Nanobody design against a protochlorophyllide reductase subunit B-like C-terminal domain

This site asks a binder to cover an exposed hydrophobic patch while accommodating the arginines at its edge and the polar backbone of a glycine-rich tail. The target is a light-independent protochlorophyllide reductase subunit B-like C-terminal domain-containing protein from a Gemmatimonadota bacterium, and the binder is a 124-residue nanobody. All structures here are computed, and so is every verdict on whether an edit helps or harms binding.

Target sequence: MVTTGRDDAFTDDGQRTTEGAPAWSAAAQERLGRVPGFVRGMVKKIYADYARERGIAEITPAVMDTARAELGLEGM

Starting nanobody: EVQLVESGGGLVRAGGSLRLSCAASLRTYGGGIKIIGWFRQDPGKEREFVAAILASGSSTSYPDSVKGRFTISKDNARNAVYLQMNNLKPEDTAVYYCAVLLIGSNMYLEYKYWGQGTQVTVSS

Computed backbone of the complex, before any changes:
């Protein structure tokens, strides 16, 4: 075996990026600012996770409204 | 009406532990984000945030002053929320309150409910 010695046959896994954090539009940031500060991060994470799971790059008020409808009251 | 009843307070020496309980039944109609939390208050001061948990149990929040020492948890079967307080310090002395916050559509705080409070005293 002289020329078949490829020792790095599994080379495509070097991209170690955090899954993309979505951007927040100015209007969405303003809406988020209504949340009390001590729990704002918890609320922000709900929407950030929602957007990430769906490949949404920017959280807008419309995205927030859709997320609330999908996450909060299914089964009412 | 929502009623919140705290228990488990008392006198403990510095370095000790206490577990606070909050009995809370949270049947509210409508979409929104339900958060249960613990606050504490010294006489003559504003209430200070201590811990919060989403009603789903999926996320918690703590200020740096208690992070690593206090843990909030919930028991859905008992409709109870707990605050485990470890490595207590004299500065943790306060009245501790359970609270429920309802964050409505458009992110306004729609309701906030408080319990009566339970005294925690940490002696050196």
């Amino acid at each position: 075996m002289v020329t078949t010695g490829r020792d790095d046959a599994f080379t495509d896994d070097g991209q170690r990026t955090t899954e993309g954090a979505p951007a927040w539009s100015a209007a969405a940031q303003e809406r988020l600012g209504r949340v009390p500060g001590f729990v704002r991060g918890m609320v922000k994470k709900i929407y950030a996770d929602y957007a990430r799971e769906r490949g949404i790059a920017e959280i807008t008020p419309a995205v927030m409204d859709t997320a609330r409808a999908e996450l909060g009251l299914e089964g009412m | 009406e929502v009623q919140l009843v705290e228990s488990g307070g008392g006198l403990v020496r510095a370095g000790g532990s206490l577990r606070l309980s909050c009995a809370a039944s949270l049947r509210t109609y409508g979409g929104g984000i339900k958060i249960i939390g613990w606050f504490r208050q010294d006489p003559g001061k504003e209430r200070e945030f201590v811990a919060a948990i989403l009603a789903s149990g999926s996320s918690t929040s703590y200020p740096d002053s208690v992070k690593g020492r206090f843990t909030i948890s919930k028991d859905n079967a008992r409709n109870a929320v707990y605050l485990q307080m470890n490595n207590l310090k004299p500065e943790d002395t306060a009245v501790y309150y359970c609270a429920v916050l309802l964050i409505g559509s458009n992110m306004y705080l729609e309701y906030k409910y408080w319990g009566q409070g339970t005294q925690v005293t940490v002696s050196s």

Residues are numbered sequentially along each chain, without an antibody numbering scheme. Edits always refer to the binder, and the parent is the best design at the time. Each trial makes several edits, so explanations are inferences.

At the start, the binder's Ile33 in CDR1 rests on target Val43, Ile46 and Tyr47, and CDR2 covers target Met42. In CDR3, Met107 lies among target Arg31, Arg34, Val35, Tyr47 and Met64. Two framework phenylalanines and the binder's Leu101 meet target Phe38.

Trial 1 makes G30L in CDR1 and L101E, G104W and S105G in CDR3, and the model rates the variant less likely to bind than the starting parent. It has no dependable pose. Glutamate may be a poor substitute for the leucine against target Phe38, and tryptophan adds considerable bulk near target Arg68.

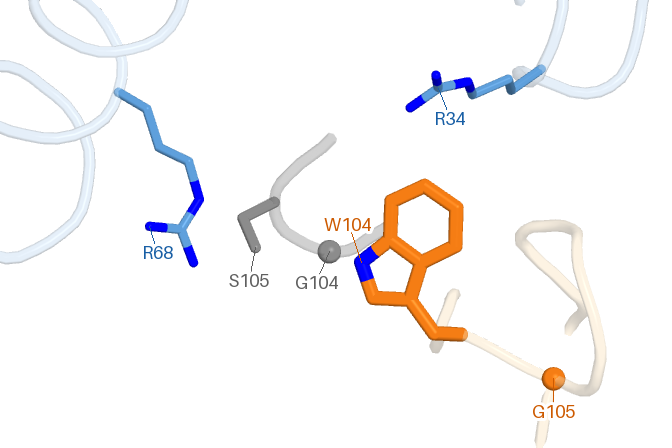
G104W and S105G near target Arg34 and Arg68, with the variant laid onto the parent's pose (old side chains gray, new ones orange, target residues blue). Each close-up shows one of several predicted models, with close polar atoms joined by dashes; the text follows the consensus of the predictions, so the two can differ.

Trial 2 combines Y29F, G30R, G32R and I103V. Binding is less likely by the model, which again cannot place the nanobody reliably. The parent's Gly32 sits beside target Arg68, so an arginine there could be repelled, while valine at 103 offers less surface to target Val35.

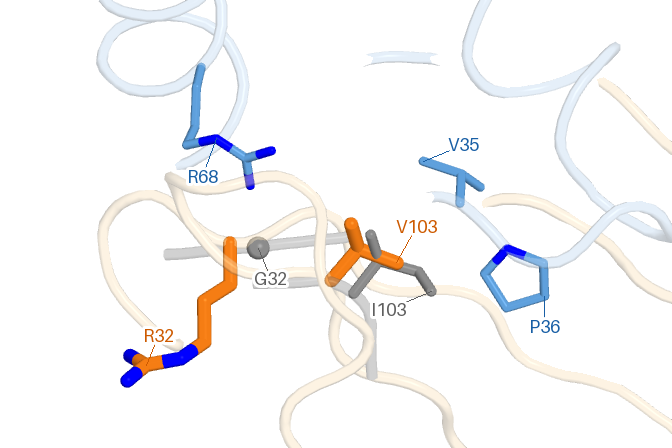
G32R and I103V with target Val35, Pro36 and Arg68.

Trial 3 tries Y29F, G30S, G31N and Y108G, and the predicted chance of binding falls. The backbone of the new Asn31 gains a hydrogen bond to target Arg68, but binder positions 29 and 30 lose their light contact with the tail, and Ile33 leaves target Val43. Removing the ring at 108 also strips most of the packing from target Arg34, and these losses may outweigh the new bond.

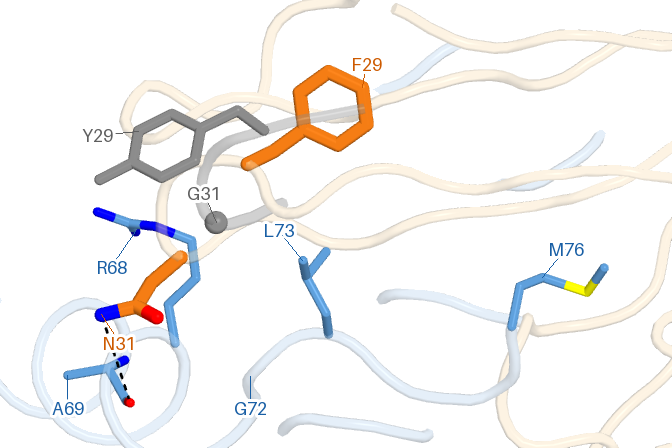
G31N and Y29F with target Arg68, Ala69, Gly72, Leu73 and Met76.

Trial 4, with I33N, L101D and S105M, is less likely to bind by the model. No convincing pose emerges. Two hydrophobic contacts receive polar side chains, position 33 against target Val43, Ile46 and Tyr47 and position 101 against target Phe38, and burying such groups without partners is usually costly.

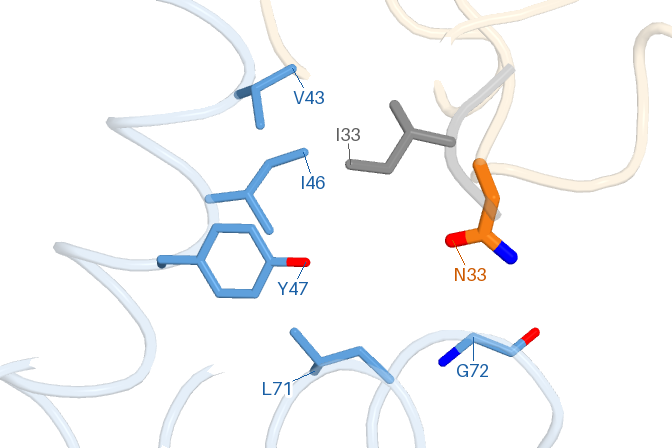
I33N near target Val43, Ile46 and Tyr47, with the variant laid onto the parent's pose.

Trial 5 brings G31L and G32Y to CDR1 and S56N and S61T to CDR2. The model finds it more likely to bind, and it becomes the parent. Where glycine only grazed target Leu73, the binder's Leu31 lies against target Ala69 and bonds to target Arg68 through its backbone. Tyr32 and Asn56 touch the target only lightly, and Thr61 stays on target Met42 but gives up serine's hydrogen bond to the target Phe38 backbone. The firmer hold at 31 may explain the gain, though the same backbone bond was not enough in trial 3.

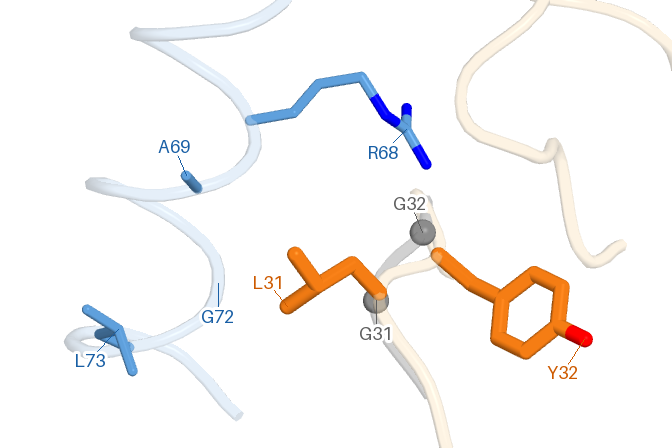
G31L and G32Y with target Arg68, Ala69, Gly72 and Leu73.

Trial 6 makes S59L, G104K and Y108D, leaving the design far less likely to bind in the model. This is despite Leu59 extending its contact from target Met42 to Lys45, and Asp108 forming a salt bridge with target Arg34. The bridge replaces tyrosine's packing, the binder's Met107 also leaves that arginine, and Lys104 finds no lasting partner. An exposed ion pair may be poor compensation for covering the arginine's side chain.

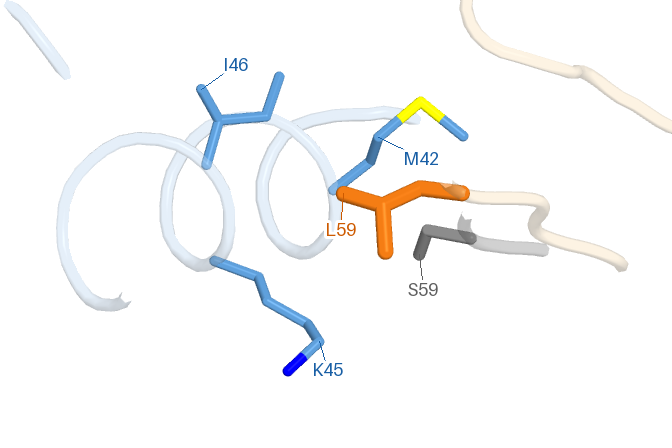
S59L with target Met42, Lys45 and Ile46.

Trial 7 introduces L31N, Y32N, N106S and M107Y, and the model considers binding less likely. Tyr107 keeps most of methionine's neighbours and adds a hydrogen bond to target Tyr47, while Ser106 preserves the backbone bond to target Arg34. The cost may lie in CDR1, where Asn31 trades target Arg68 and Ala69 for Glu74, and Ile33 slips off target Val43 and Tyr47.

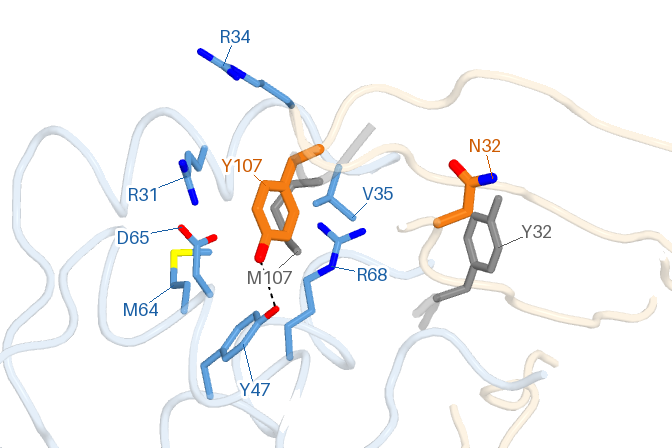
M107Y and Y32N with target Arg31, Arg34, Tyr47, Met64 and Arg68.

Trial 8 combines I33L, N106G and M107Q. It is more likely to bind by the model, so all three edits are carried forward. Leu33 keeps target Val43 and exchanges Ile46 and Tyr47 for Arg68 and Leu71. Gln107 has fewer neighbours than methionine but hydrogen-bonds to target Tyr47, and Gly106 retains the backbone bond to target Arg34. The binder's unedited Lys34 now bonds to the backbone of target Gly72 and Met76. Leucine's different branching may let CDR1 settle closer to the tail.

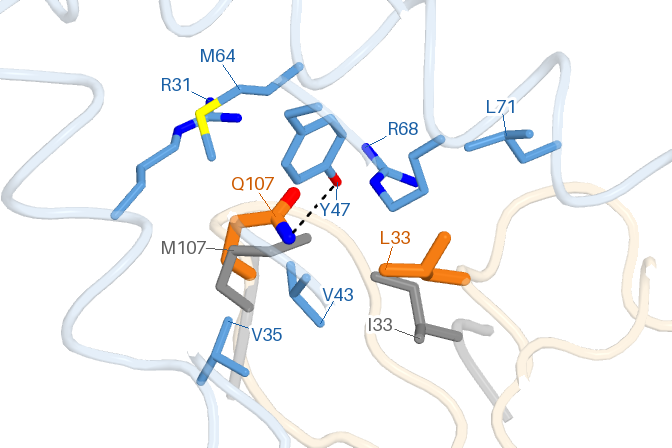
M107Q and I33L with target Arg31, Val43, Tyr47, Met64, Arg68 and Leu71.

Trial 9 tests G30Q, G106Y and Q107F, and the modelled likelihood of binding drops sharply. Tyr106 adds packing against target Arg31, and Phe107 reaches target Val35 and Val43 but cannot hydrogen-bond to Tyr47. In CDR1, Leu33 loses target Leu71 and Lys34 loses target Gly72. The rings may fill their own space at the expense of the neighbouring loop's fit.

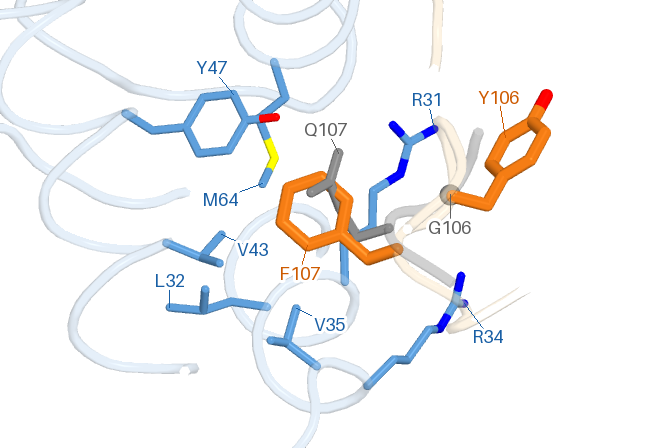
Q107F and G106Y with target Arg31, Arg34, Val35, Val43, Tyr47 and Met64.

Trial 10, carrying L26M, Y32L, A52I and T60P, is much less likely to bind according to the model. Ile52 makes fuller contact with target Met42 than alanine did, but Met26 loses leucine's contact with target Met76, and the binder's Lys34 no longer bonds to that residue. Proline at 60 may also disturb the CDR2 strand, since neighbouring Ser59 comes off target Ile46.

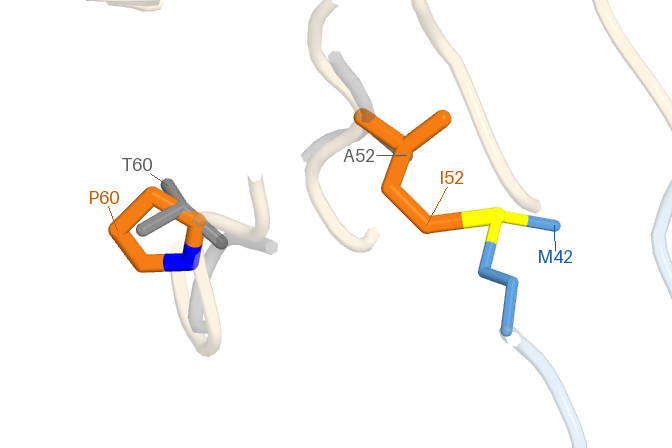
A52I and T60P beside target Met42, with the parent laid onto the new pose.

Trial 11 makes G104W, Q107W and Y108W, which the model judges far less likely to bind. It yields no trustworthy pose. In the parent, Gly104 bonds through its backbone to target Arg68, Gln107 bonds to target Tyr47 and Tyr108 covers target Arg34. Three tryptophans probably overcrowd this stretch.

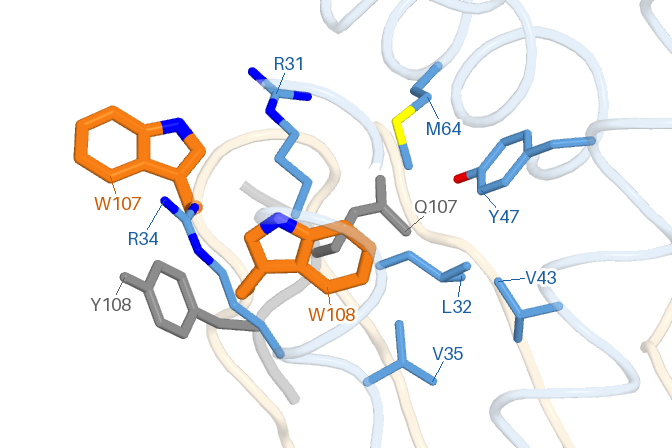
Q107W and Y108W near target Arg31, Arg34, Tyr47 and Met64, with the variant laid onto the parent's pose.

Trial 12 applies K34G, S105G and G106D, and predicted binding becomes much less likely. The model cannot settle on an arrangement. Glycine at 34 removes the amine that bonded to the backbone of target Gly72 and Met76, a plausible cause, although the two CDR3 edits could also reshape their loop.

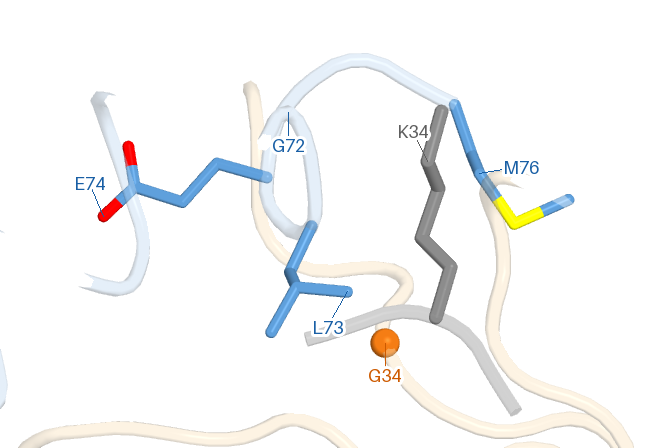
K34G with target Gly72, Leu73, Glu74 and Met76.

Trial 13 pairs the reversion L33I with S105R and Y108R. The result is far less likely to bind by the model. Arg105 forms a salt bridge with target Asp65 but approaches target Arg31, and Arg108 lies against target Arg34, so both meet like charges. Ile33 touches only target Leu73 in place of Val43, Arg68 and Leu71, and the binder's Lys34 loses target Gly72. Repulsion and a displaced CDR1 could both contribute.

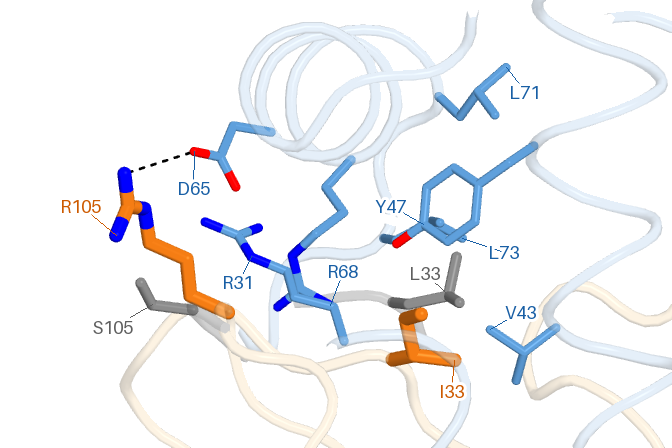
L33I and S105R with target Arg31, Val43, Asp65, Arg68, Leu71 and Leu73.

Trial 14 makes G30S, L31D and S105E, and the model rates it more likely to bind, making it the parent. The binder's Asp31 keeps the backbone bond to target Arg68 and adds a salt bridge to it. Leu33 gains target Tyr47, although Gly104 loses its bond to target Arg68. Ser30 and Glu105 remain at the margin of the interface. Unlike the bridge in trial 6, this one displaces no aromatic packing, which may be why it is accompanied by a gain.

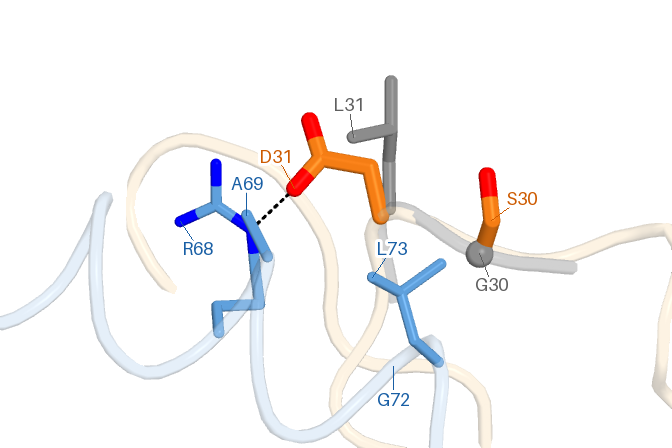
L31D and G30S with target Arg68, Ala69, Gly72 and Leu73.

Trial 15 tries D31K, G104P and G106R, and binding is far less likely in the model. Reversing the charge at 31 removes both the salt bridge and the backbone bond to target Arg68. Pro104 and Arg106 keep their predecessors' contacts, but Leu33 leaves target Tyr47 and Leu71. New bonds from the binder's Thr28 to target Gly75 apparently do not make up the difference.

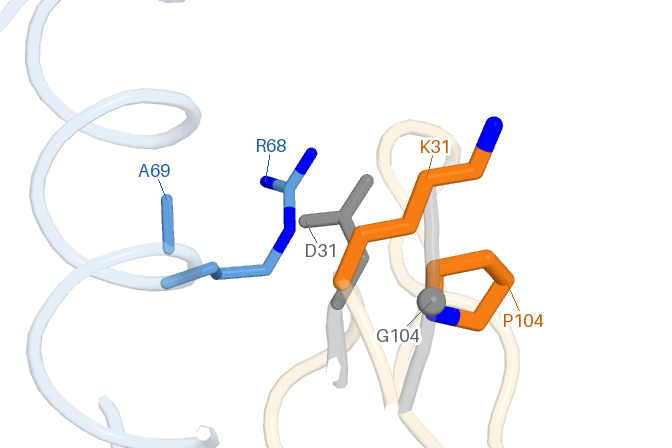
D31K and G104P with target Arg68 and Ala69.

Trial 16, with R27Y, G106S and L109I, comes out less likely to bind by the model. Tyr27 sits more firmly on target Met76, Ser106 keeps the backbone bond, and Ile109 adds target Phe38 to Pro36, so the edited residues' contacts do not explain the decline. Elsewhere, the binder's Ile35 leaves target Val39 and Glu105 approaches the like-charged target Asp65.

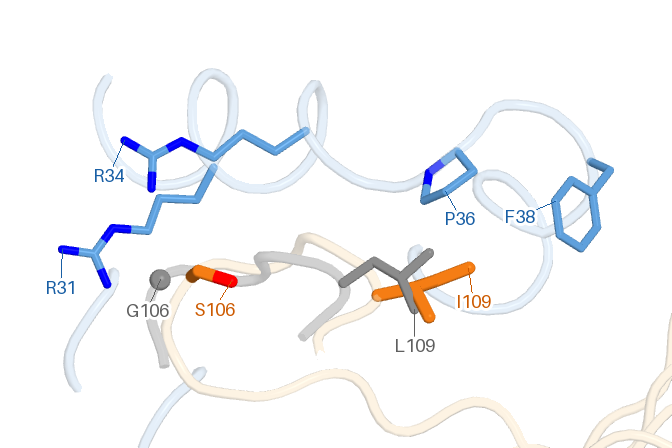
G106S and L109I with target Arg31, Arg34, Pro36 and Phe38.

Trial 17 combines Y29M, S30N, I53M and L109F, and the predicted likelihood of binding falls steeply. Locally little changes, with Asn30 settling on target Leu73 and Phe109 staying on target Pro36. The damage may be indirect, since the binder's Asp31 loses its salt bridge to target Arg68 and Lys34 its bond to target Met76.

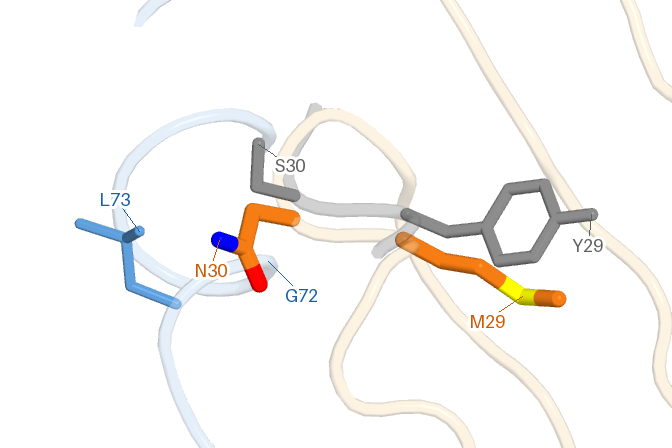
S30N and Y29M with target Gly72 and Leu73.

Trial 18 makes L26D, L33N and T60F, and the model finds it much less likely to bind. Asn33 merely brushes target Ile46, Leu71 and Leu73, whereas leucine nestled among Val43, Tyr47, Arg68 and Leu71. Asp26 has no steady contact, the whole pose shifts, and the binder's Asp31 loses both links to target Arg68. Together with trial 4, this suggests that position 33 needs to be hydrophobic.

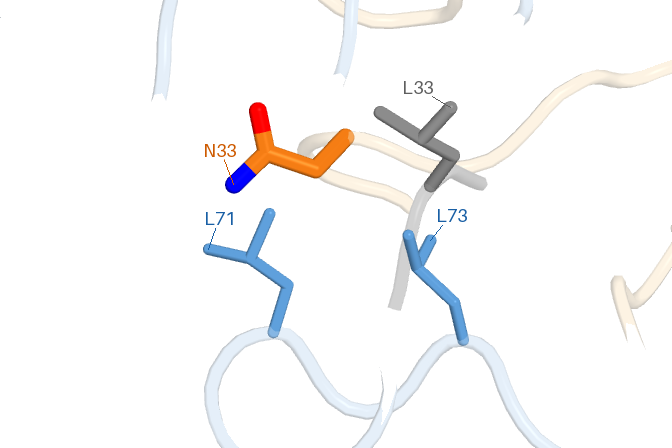
L33N with target Leu71 and Leu73, with the parent laid onto the new pose.

Trial 19 introduces L54Q, G104L and L109F, giving a design far less likely to bind by the model. Its pose cannot be established. Glutamine puts a polar group where leucine covered target Ile46, and leucine at 104 may not fit the space that glycine occupies beside target Arg68.

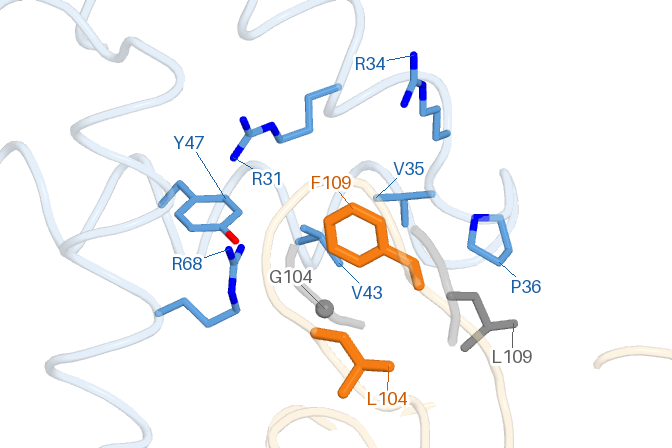
L109F and G104L with target Arg34, Val35, Pro36 and Arg68.

The best design overall is that of trial 14, which differs from the start by G30S, G31D, G32Y, I33L, S56N, S61T, S105E, N106G and M107Q. The model rates it far more likely to bind than the starting nanobody and is confident of its interface.

Final nanobody: EVQLVESGGGLVRAGGSLRLSCAASLRTYSDYLKIIGWFRQDPGKEREFVAAILANGSSTTYPDSVKGRFTISKDNARNAVYLQMNNLKPEDTAVYYCAVLLIGEGQYLEYKYWGQGTQVTVSS

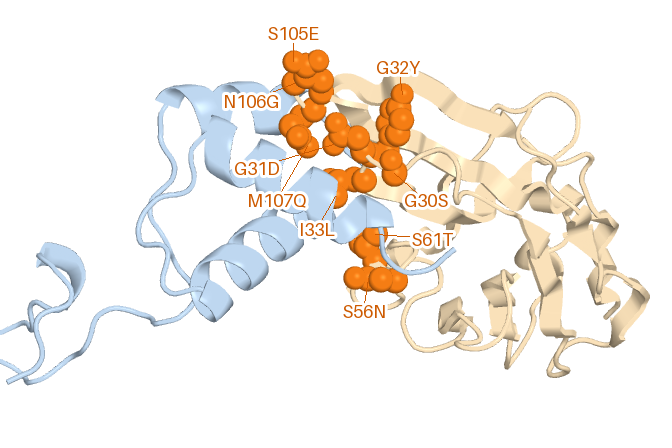
The final complex, with the target pale blue, the binder pale orange and the side chains that differ from the start as orange spheres.

The predictions favor a hydrophobic centre held by a few well-placed polar contacts, though no trial isolates a single edit. In CDR1 they favor leucine at 33 against target Val43, Tyr47, Arg68 and Leu71, aspartate at 31 for target Arg68, and lysine at 34 for the backbone of the tail. In CDR3 they favor glutamine at 107 bonding to target Tyr47 and Arg68, with Tyr108 and the backbone of Gly106 holding target Arg34. The binder's Leu54, Leu101 and Leu109 cover target Ile46, Phe38 and Pro36 respectively, supported at Phe38 by the framework's Phe39 and Phe49.

The predictions disfavor polar replacements at 33, 54 and 101, aromatic rings at 107, and added positive charge near the target's arginines. Every variant that replaces Gly104 or Tyr108 also fares worse, always alongside other edits. Extra contacts are not enough by themselves, particularly when they come at the cost of CDR1's hold on target Arg68 and the tail.